# Side-chain changes in a minibinder against the TruD TRUD domain

The target was the TRUD domain of tRNA pseudouridine synthase D (TruD) from Haemophilus influenzae. The site consisted of a helical face and the loops on either side of it, and the starting design was a helical minibinder of 87 residues. None of the binders was made or assayed; all structures and effects on binding are predictions.

Target sequence: GFPNYFTEQRFGREGHNLTQALRWAQGEIKVKDRKKRSFYLSAARSEIFNLVVAARIAKGATNQVLPNDIVQLAGSHSWFKADEKEDLTVLQVRLENQDILLTAPLIGEDILAASDIENEIVNQHSAFDSLMKQERMKAVRRPLLMKAKGFSWAFEP

Starting binder: HHRRRREERLRRLERELEELAEALESEDFRSEEELEQLKTQAYIIYLAARYVTGGEDDERMRRVHQLYQRFSDIAERKREELLRRQQ

Predicted starting complex, target first:
Amino acid sequence: GFPNYFTEQRFGREGHNLTQALRWAQGEIKVKDRKKRSFYLSAARSEIFNLVVAARIAKGATNQVLPNDIVQLAGSHSWFKADEKEDLTVLQVRLENQDILLTAPLIGEDILAASDIENEIVNQHSAFDSLMKQERMKAVRRPLLMKAKGFSWAFEP
Amino acid sequence: HHRRRREERLRRLERELEELAEALESEDFRSEEELEQLKTQAYIIYLAARYVTGGEDDERMRRVHQLYQRFSDIAERKREELLRRQQ
């Protein structure tokens, strides 16, 4: 089922939007207001992105190309999958040289299968799949690294 | 080995969260966007800690939870300061 605990820990307006997004996705409420629909969709997509990043942090995989990762060419929006045709050792060197970037998804109706870590997270939140299709959301890839201005949080070797 | 690796990861996550809280306390924010980015980082660290423990009752996880709650309190105070400054 959909884990309830992460909605309890997101505080403020974003936490409210995530709770409402889940209720909407599960059919517990109907949302007619166009602005509210936008906020709730954004909250759901952000949460899954955050969970994927968190899972990679937990597994020590924030600087490692995993099988079937979807990676982005640095300086562009072009991406490709590190499938069985790719040499992961070569891709790892490219990552270390900042030629490619690891990504996580903003989910959408057209989301592609990726790493096992990512697939597990996305599949655990399948309640949002129908909502993505209903609202015709398009999946987007975003780089993993998130830095606040003046701060860095990547402390793993 | 599994238990030791888990404890090392939790300790690192606890330190990262503590550092974010210290940075949050010491910094004057110019915009809500800057504050929200730090809040998101703290949230992701918290989620990572919950992932590592699988939601099990753990002394270090309880400390991480307490740090996250404290971070939340500081963040709200900083938001109030920011809003007053923009008047």

At the start, Ile44, Leu47, Ala48, Tyr51 and Val52 of binder helix 2 lay along the target helix from Asn50 to Ala58. Binder Tyr43 hydrogen-bonded to target Glu47, while helices 1 and 3 reached the edges of the site. Each candidate was built on, and compared with, the best design so far, called the reference.

## Candidate 1

Tyr46→Ile/Ala48→Met ranked far lower than the starting design, which remained the reference. On binder helix 2, Tyr46 had rested against target Gln9, and Ala48 against target Ala54 and Ile57. The candidate could not be placed reliably on the target. Methionine may have been too bulky where the helices met, although its effect was not separated from that of Ile46.

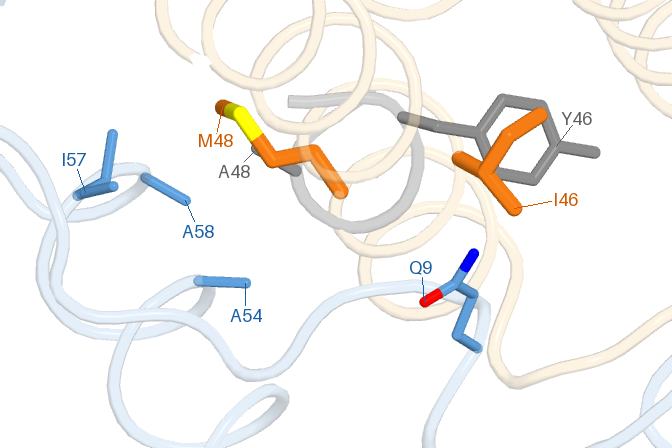
Ala48→Met and Tyr46→Ile near target Gln9, Ala54 and Ile57, with old side chains gray, new ones orange and target residues blue. Throughout, dashed lines are the polar contacts of just the one model drawn; the text counts only contacts that most of the models share.

## Candidate 2

Predicted affinity increased with Arg9→Lys/Tyr46→Phe/Tyr51→Met/Ser72→Leu, and this candidate became the reference. Binder Tyr51 had touched target Ala55, Ala58 and Lys59, whereas Met51 gave up Lys59 and added Leu51 and Ala54. A flexible, nonpolar side chain plausibly fitted this aliphatic patch better.

Binder Lys9 kept the hydrogen bond to the backbone of target Ala58, Phe46 stayed on target Gln9, and Leu72 in helix 3 offered target Phe11 a more hydrophobic partner. Binder Arg50 and Tyr68 lost their packing against target Tyr5 and Phe11, respectively. No single mutation could be credited.

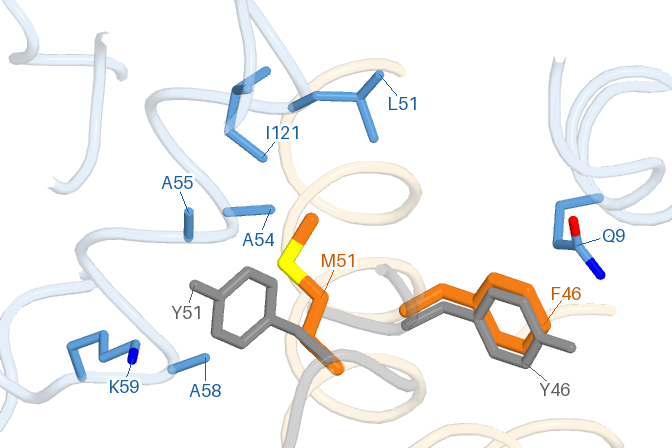
Tyr51→Met and Tyr46→Phe with target Gln9, Leu51, Ala54, Ala55, Ala58 and Lys59.

## Candidate 3

Leu13→Val/Glu16→Val, in helix 1, was predicted to be harmless but no improvement, so the reference was kept. Binder Leu13 had grazed target Ile57 and Phe155, and Val13 grazed only the latter. Position 16 exchanged a faint contact with target Ala154 for packing against Trp153. The loss and gain may have been minor or may have cancelled.

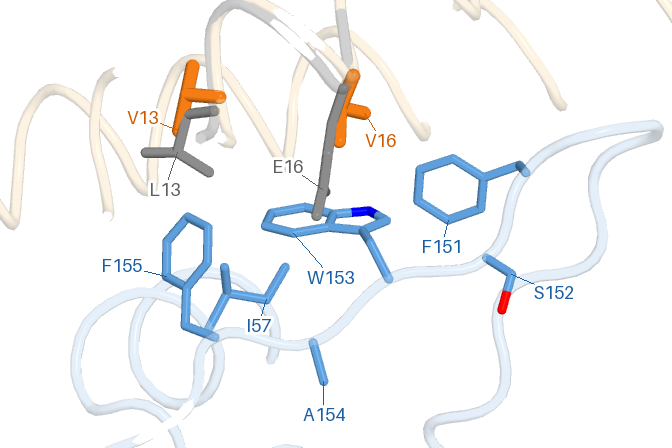
Glu16→Val and Leu13→Val with target Ile57, Trp153, Ala154 and Phe155.

## Candidate 4

Arg12→Lys/Leu20→Val ranked about level with the reference and was not adopted. In binder helix 1, Lys12 lost the hydrogen bond that arginine had made to the backbone of target Glu156, and neither residue at position 20 touched the target consistently. That bond apparently contributed little.

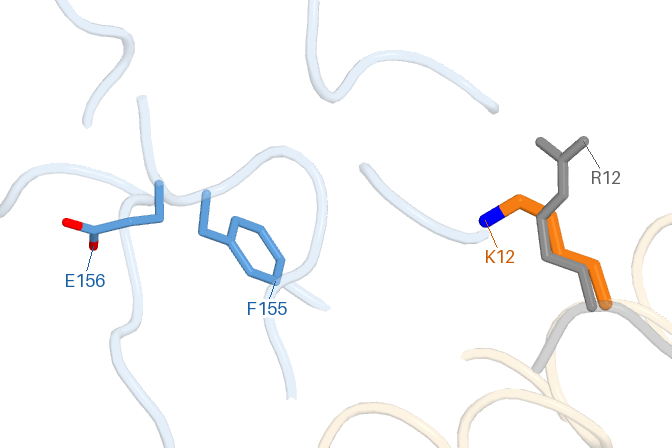
Arg12→Lys beside target Phe155 and Glu156.

## Candidate 5

With Gln41→Asn/Tyr43→Phe/Ile44→Ala/Ile45→Thr, predicted affinity decreased sharply, and the reference stood. No dependable binding mode emerged. Phenylalanine lacked the hydroxyl with which binder Tyr43 could bond to target Glu47, and alanine removed most of the side chain that Ile44 had laid on target Asn50, Val53 and Ala54. These losses probably mattered more than those of binder Gln41 and Ile45, which had made little or no contact.

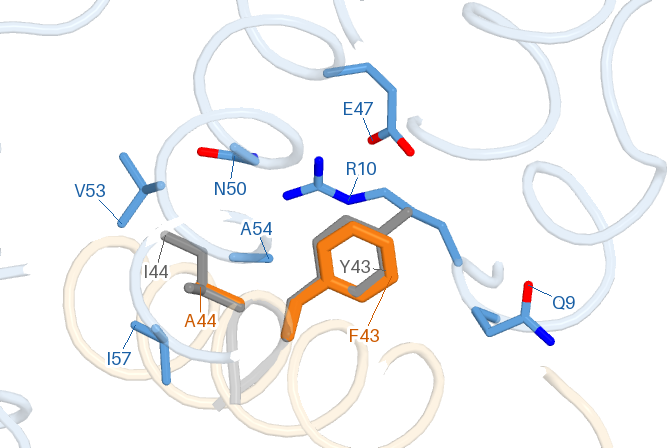
Tyr43→Phe and Ile44→Ala, overlaid on the reference pose, with target Glu47, Asn50, Val53 and Ala54.

## Candidate 6

Leu20→Arg/Glu27→Pro came out far behind in the prediction and was dropped. Binder Leu20 had made no lasting target contact, and Glu27, in a loop, had only brushed target Lys149, yet the candidate had no reliable placement. The contacts did not explain this. A new charge or a rigid proline may have disturbed the binder's own fold.

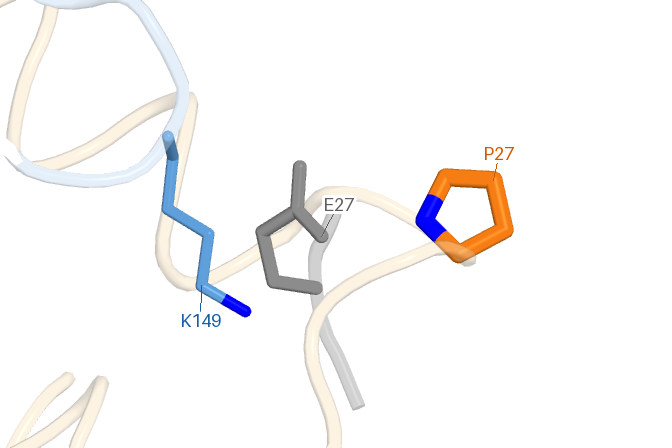
Glu27→Pro, overlaid on the reference pose, near target Lys149.

## Candidate 7

Arg12→Leu/Glu16→Phe/Ile44→Leu/Met51→Leu ranked lower, leaving the reference unchanged. Binder Leu44 kept target Asn50 and Val53 but lost Ala54, and binder Leu51 no longer reached target Leu51 or Ala58. The hydrogen bond from position 12 also disappeared. New packing of binder Phe16 on target Ala154, and of binder Ala48 on target Ala58, did not compensate. Since both helix 2 mutations preserved hydrophobicity, side-chain shape may have been the issue.

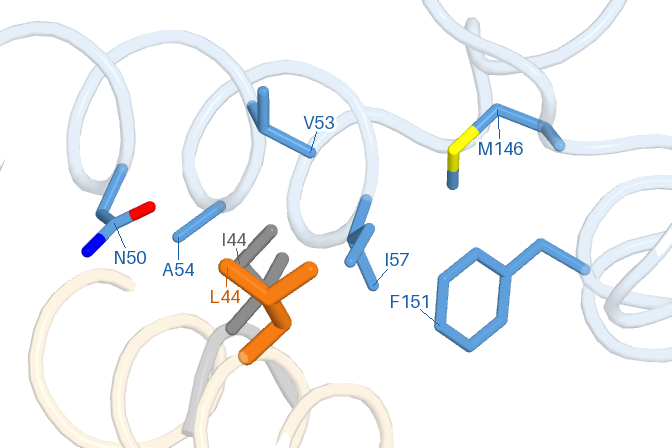
Ile44→Leu with target Asn50, Val53, Ala54 and Ile57.

## Candidate 8

Leu13→Met/Glu16→Lys/Phe29→Tyr/Leu47→Val was predicted to be very harmful and was not kept. Its position on the target was uncertain. Of the replaced binder residues, only Leu47 had been firmly engaged, against target Tyr5, Asn50, Leu51 and Ala54. Valine, shorter and less favorable in a helix, may have failed to fill that space, though the other mutations could have contributed.

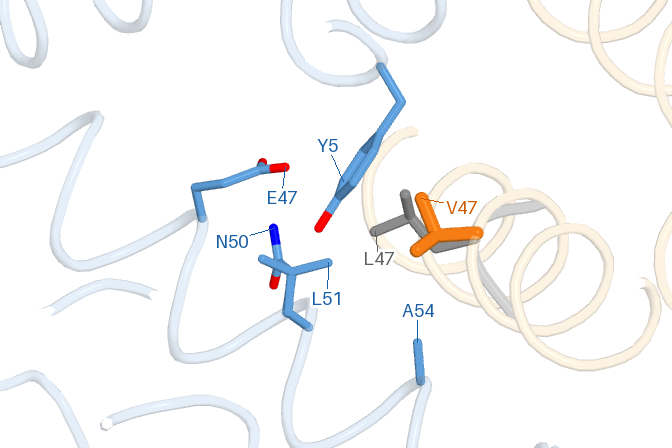
Leu47→Val, overlaid on the reference pose, with target Tyr5, Asn50, Leu51 and Ala54.

## Candidate 9

Leu13→Asn/Ile45→Met caused a large decrease in predicted affinity and was discarded. No convincing complex was obtained, which the earlier contacts did not account for: binder Leu13 had only skimmed target Ile57 and Phe155, and Ile45 had no persistent target partner. These nonpolar residues may instead have helped hold the binder's helices together.

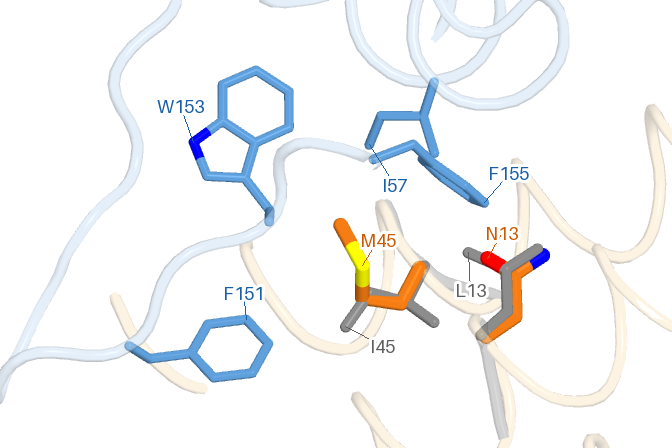
Ile45→Met and Leu13→Asn, overlaid on the reference pose, with target Ile57, Phe151, Trp153 and Phe155.

## Candidate 10

Gln41→Lys/Tyr43→Phe/Ile44→Val/Arg50→Lys ranked far lower, and the reference was retained. The binder adopted a different pose. Its Phe43 lay against target Thr7, Glu8 and Phe11 without the bond to Glu47, while Val44 kept target Asn50 but traded Val53 and Ala54 for Tyr5. Binder Lys50 hydrogen-bonded to target Thr19 and the Glu14 backbone, and Lys41 had no stable partner. The new contacts appeared to be poor substitutes for those along the target helix.

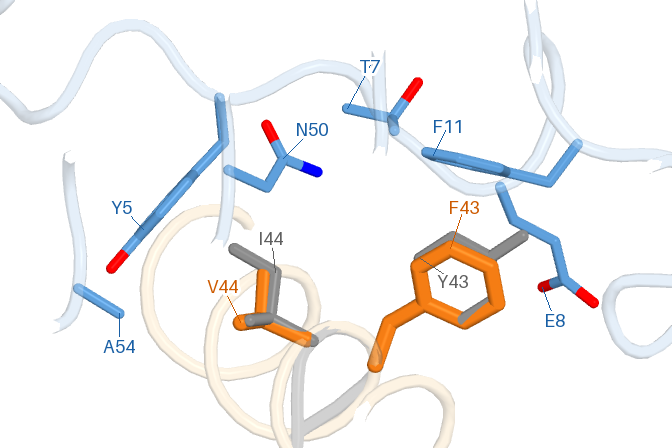
Tyr43→Phe and Ile44→Val, with the reference binder overlaid on the new pose, near target Tyr5, Thr7, Glu8, Phe11 and Asn50.

## Candidate 11

Leu13→Ile/Glu16→Met came out ahead in the prediction and replaced candidate 2 as the reference. Binder Glu16 had scarcely reached target Ala154, whereas Met16 packed against Ile57, a plausible match for its nonpolar chain. Binder Ile13 lightly touched target Ile57 and Ala58.

The pose shifted, so that binder Arg12 hydrogen-bonded to the backbone of target Ile57 and Phe46 met target Thr7. Binder Lys9 lost its hydrogen bond, and Leu47 left target Ala54. The benefit could have come from either mutation or from the accompanying shift.

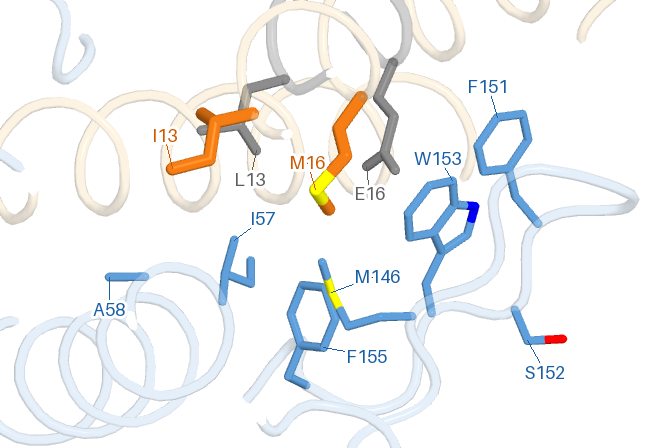
Glu16→Met and Leu13→Ile with target Ile57, Ala58, Trp153 and Phe155.

## Candidate 12

Predicted affinity decreased with Lys39→Met/Leu47→Ser/Arg50→Lys/Tyr68→Trp, so candidate 11 remained the reference. Binder Leu47 had covered target Asn50 and Leu51, but the small, polar serine only grazed Leu51 and Ala54. Position 39 lost target Phe11, and positions 50 and 68 stayed marginal. The binder shifted, gaining contacts with target Lys147 and Lys149 while its Met16 and Phe46 left target Ile57 and Thr7. Reduced nonpolar packing was a likely cause.

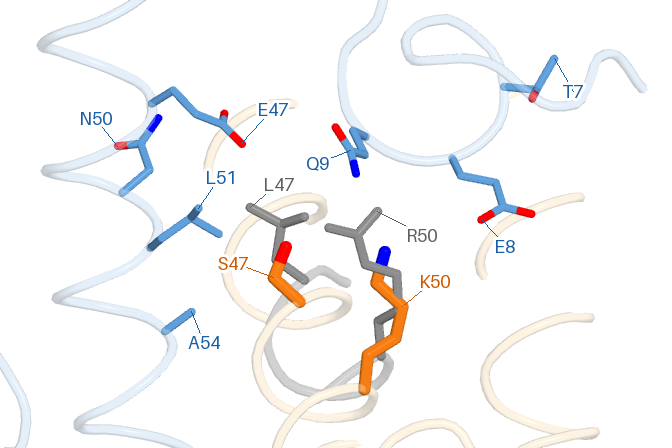
Leu47→Ser and Arg50→Lys with target Glu8, Gln9, Asn50, Leu51 and Ala54.

## Candidate 13

Leu38→Phe/Tyr43→Ala/Phe46→Leu/Leu72→Tyr was predicted to be harmful and was set aside. Binder Ala43 retained target Arg10 but lost Thr7 and the bond to Glu47. Binder positions 46 and 72 disengaged from target Thr7 and Phe11. In the shifted pose, binder Phe38 reached target Ala148, and Asp28 and Glu34 reached target Lys149. These gains seemingly could not offset the losses at the opposite loop and at target Asn50 and Leu51.

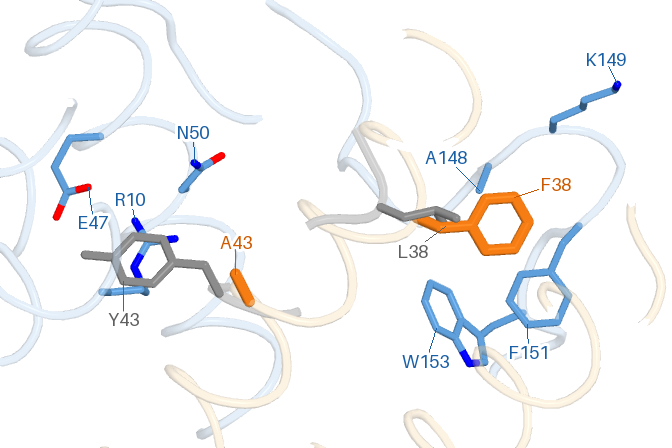
Tyr43→Ala and Leu38→Phe with target Arg10, Glu47, Ala148 and Lys149.

## Candidate 14

Tyr43→Glu/Ala48→Tyr fell far behind in the prediction and was not carried forward. The complex could not be modelled with confidence. Glutamate at binder position 43 would have put a negative charge near target Glu47, formerly a hydrogen-bond partner. Tyrosine probably could not fit where binder Ala48 had met target Ala54, Ile57 and Ala58, consistent with candidate 1. Either mutation might have sufficed.

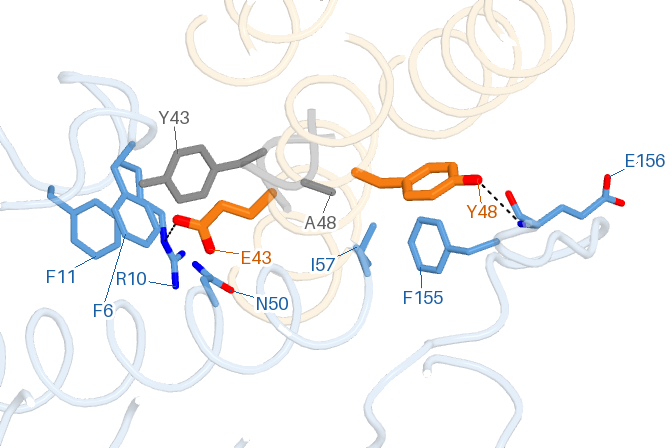
Tyr43→Glu and Ala48→Tyr with target Arg10, Phe11, Asn50 and Ile57.

## Candidate 15

Gln41→Ser/Ile44→Arg ranked far lower, and the reference did not change. Binder Gln41 had packed against target Met146 and Trp153, and Ile44 against target Asn50, Val53, Ala54 and Phe155. The candidate yielded no trustworthy pose. Burying arginine in this largely nonpolar patch was probably costly, and serine may have been too short to replace glutamine.

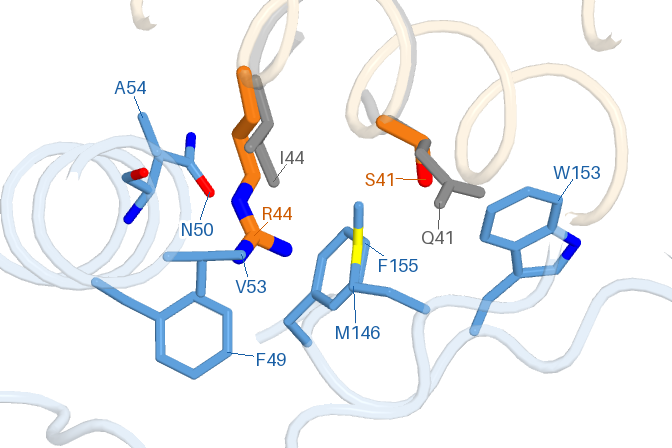
Ile44→Arg and Gln41→Ser, overlaid on the reference pose, with target Val53, Ala54, Met146, Trp153 and Phe155.

## Final design and target preferences

Candidate 11 was the best design overall. It ranked far higher than the start, had a confidently predicted interface, and carried Arg9→Lys/Leu13→Ile/Glu16→Met/Tyr46→Phe/Tyr51→Met/Ser72→Leu.

Final binder: HHRRRREEKLRRIERMLEELAEALESEDFRSEEELEQLKTQAYIIFLAARMVTGGEDDERMRRVHQLYQRFLDIAERKREELLRRQQ

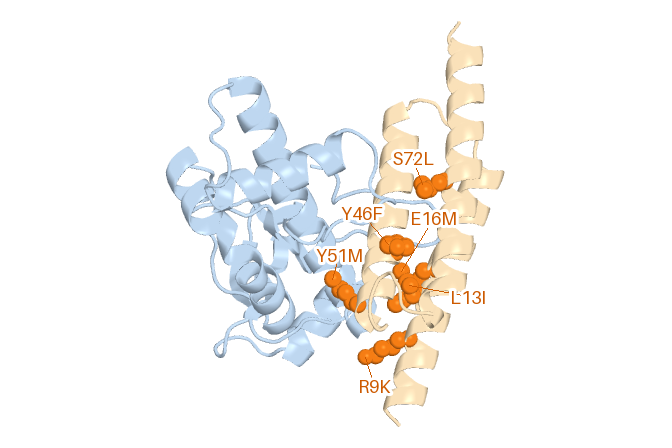
The final complex, with the target pale blue, the binder pale orange and side chains that differ from the start as orange spheres.

Because mutations always came in groups, preferences at single positions remained inferences. The predictions favored an interface carried by binder helix 2, with tyrosine at 43 to hydrogen-bond to target Glu47. Along the target helix from Asn50 to Ala58, they favored isoleucine at 44, leucine at 47, a small alanine at 48 and a flexible methionine at 51. Nonpolar binder residues supported the edges: Met16, alongside Ile13, at target Ile57, Phe46 at target Thr7, and Leu72 at target Phe11.

The predictions disfavored designs that enlarged binder Ala48, shortened Leu47, or replaced Tyr43 or Ile44, even conservatively. They also disfavored designs with asparagine at 13 or arginine at 20 in helix 1, and those that traded packing on the central target helix for contacts around target Lys149.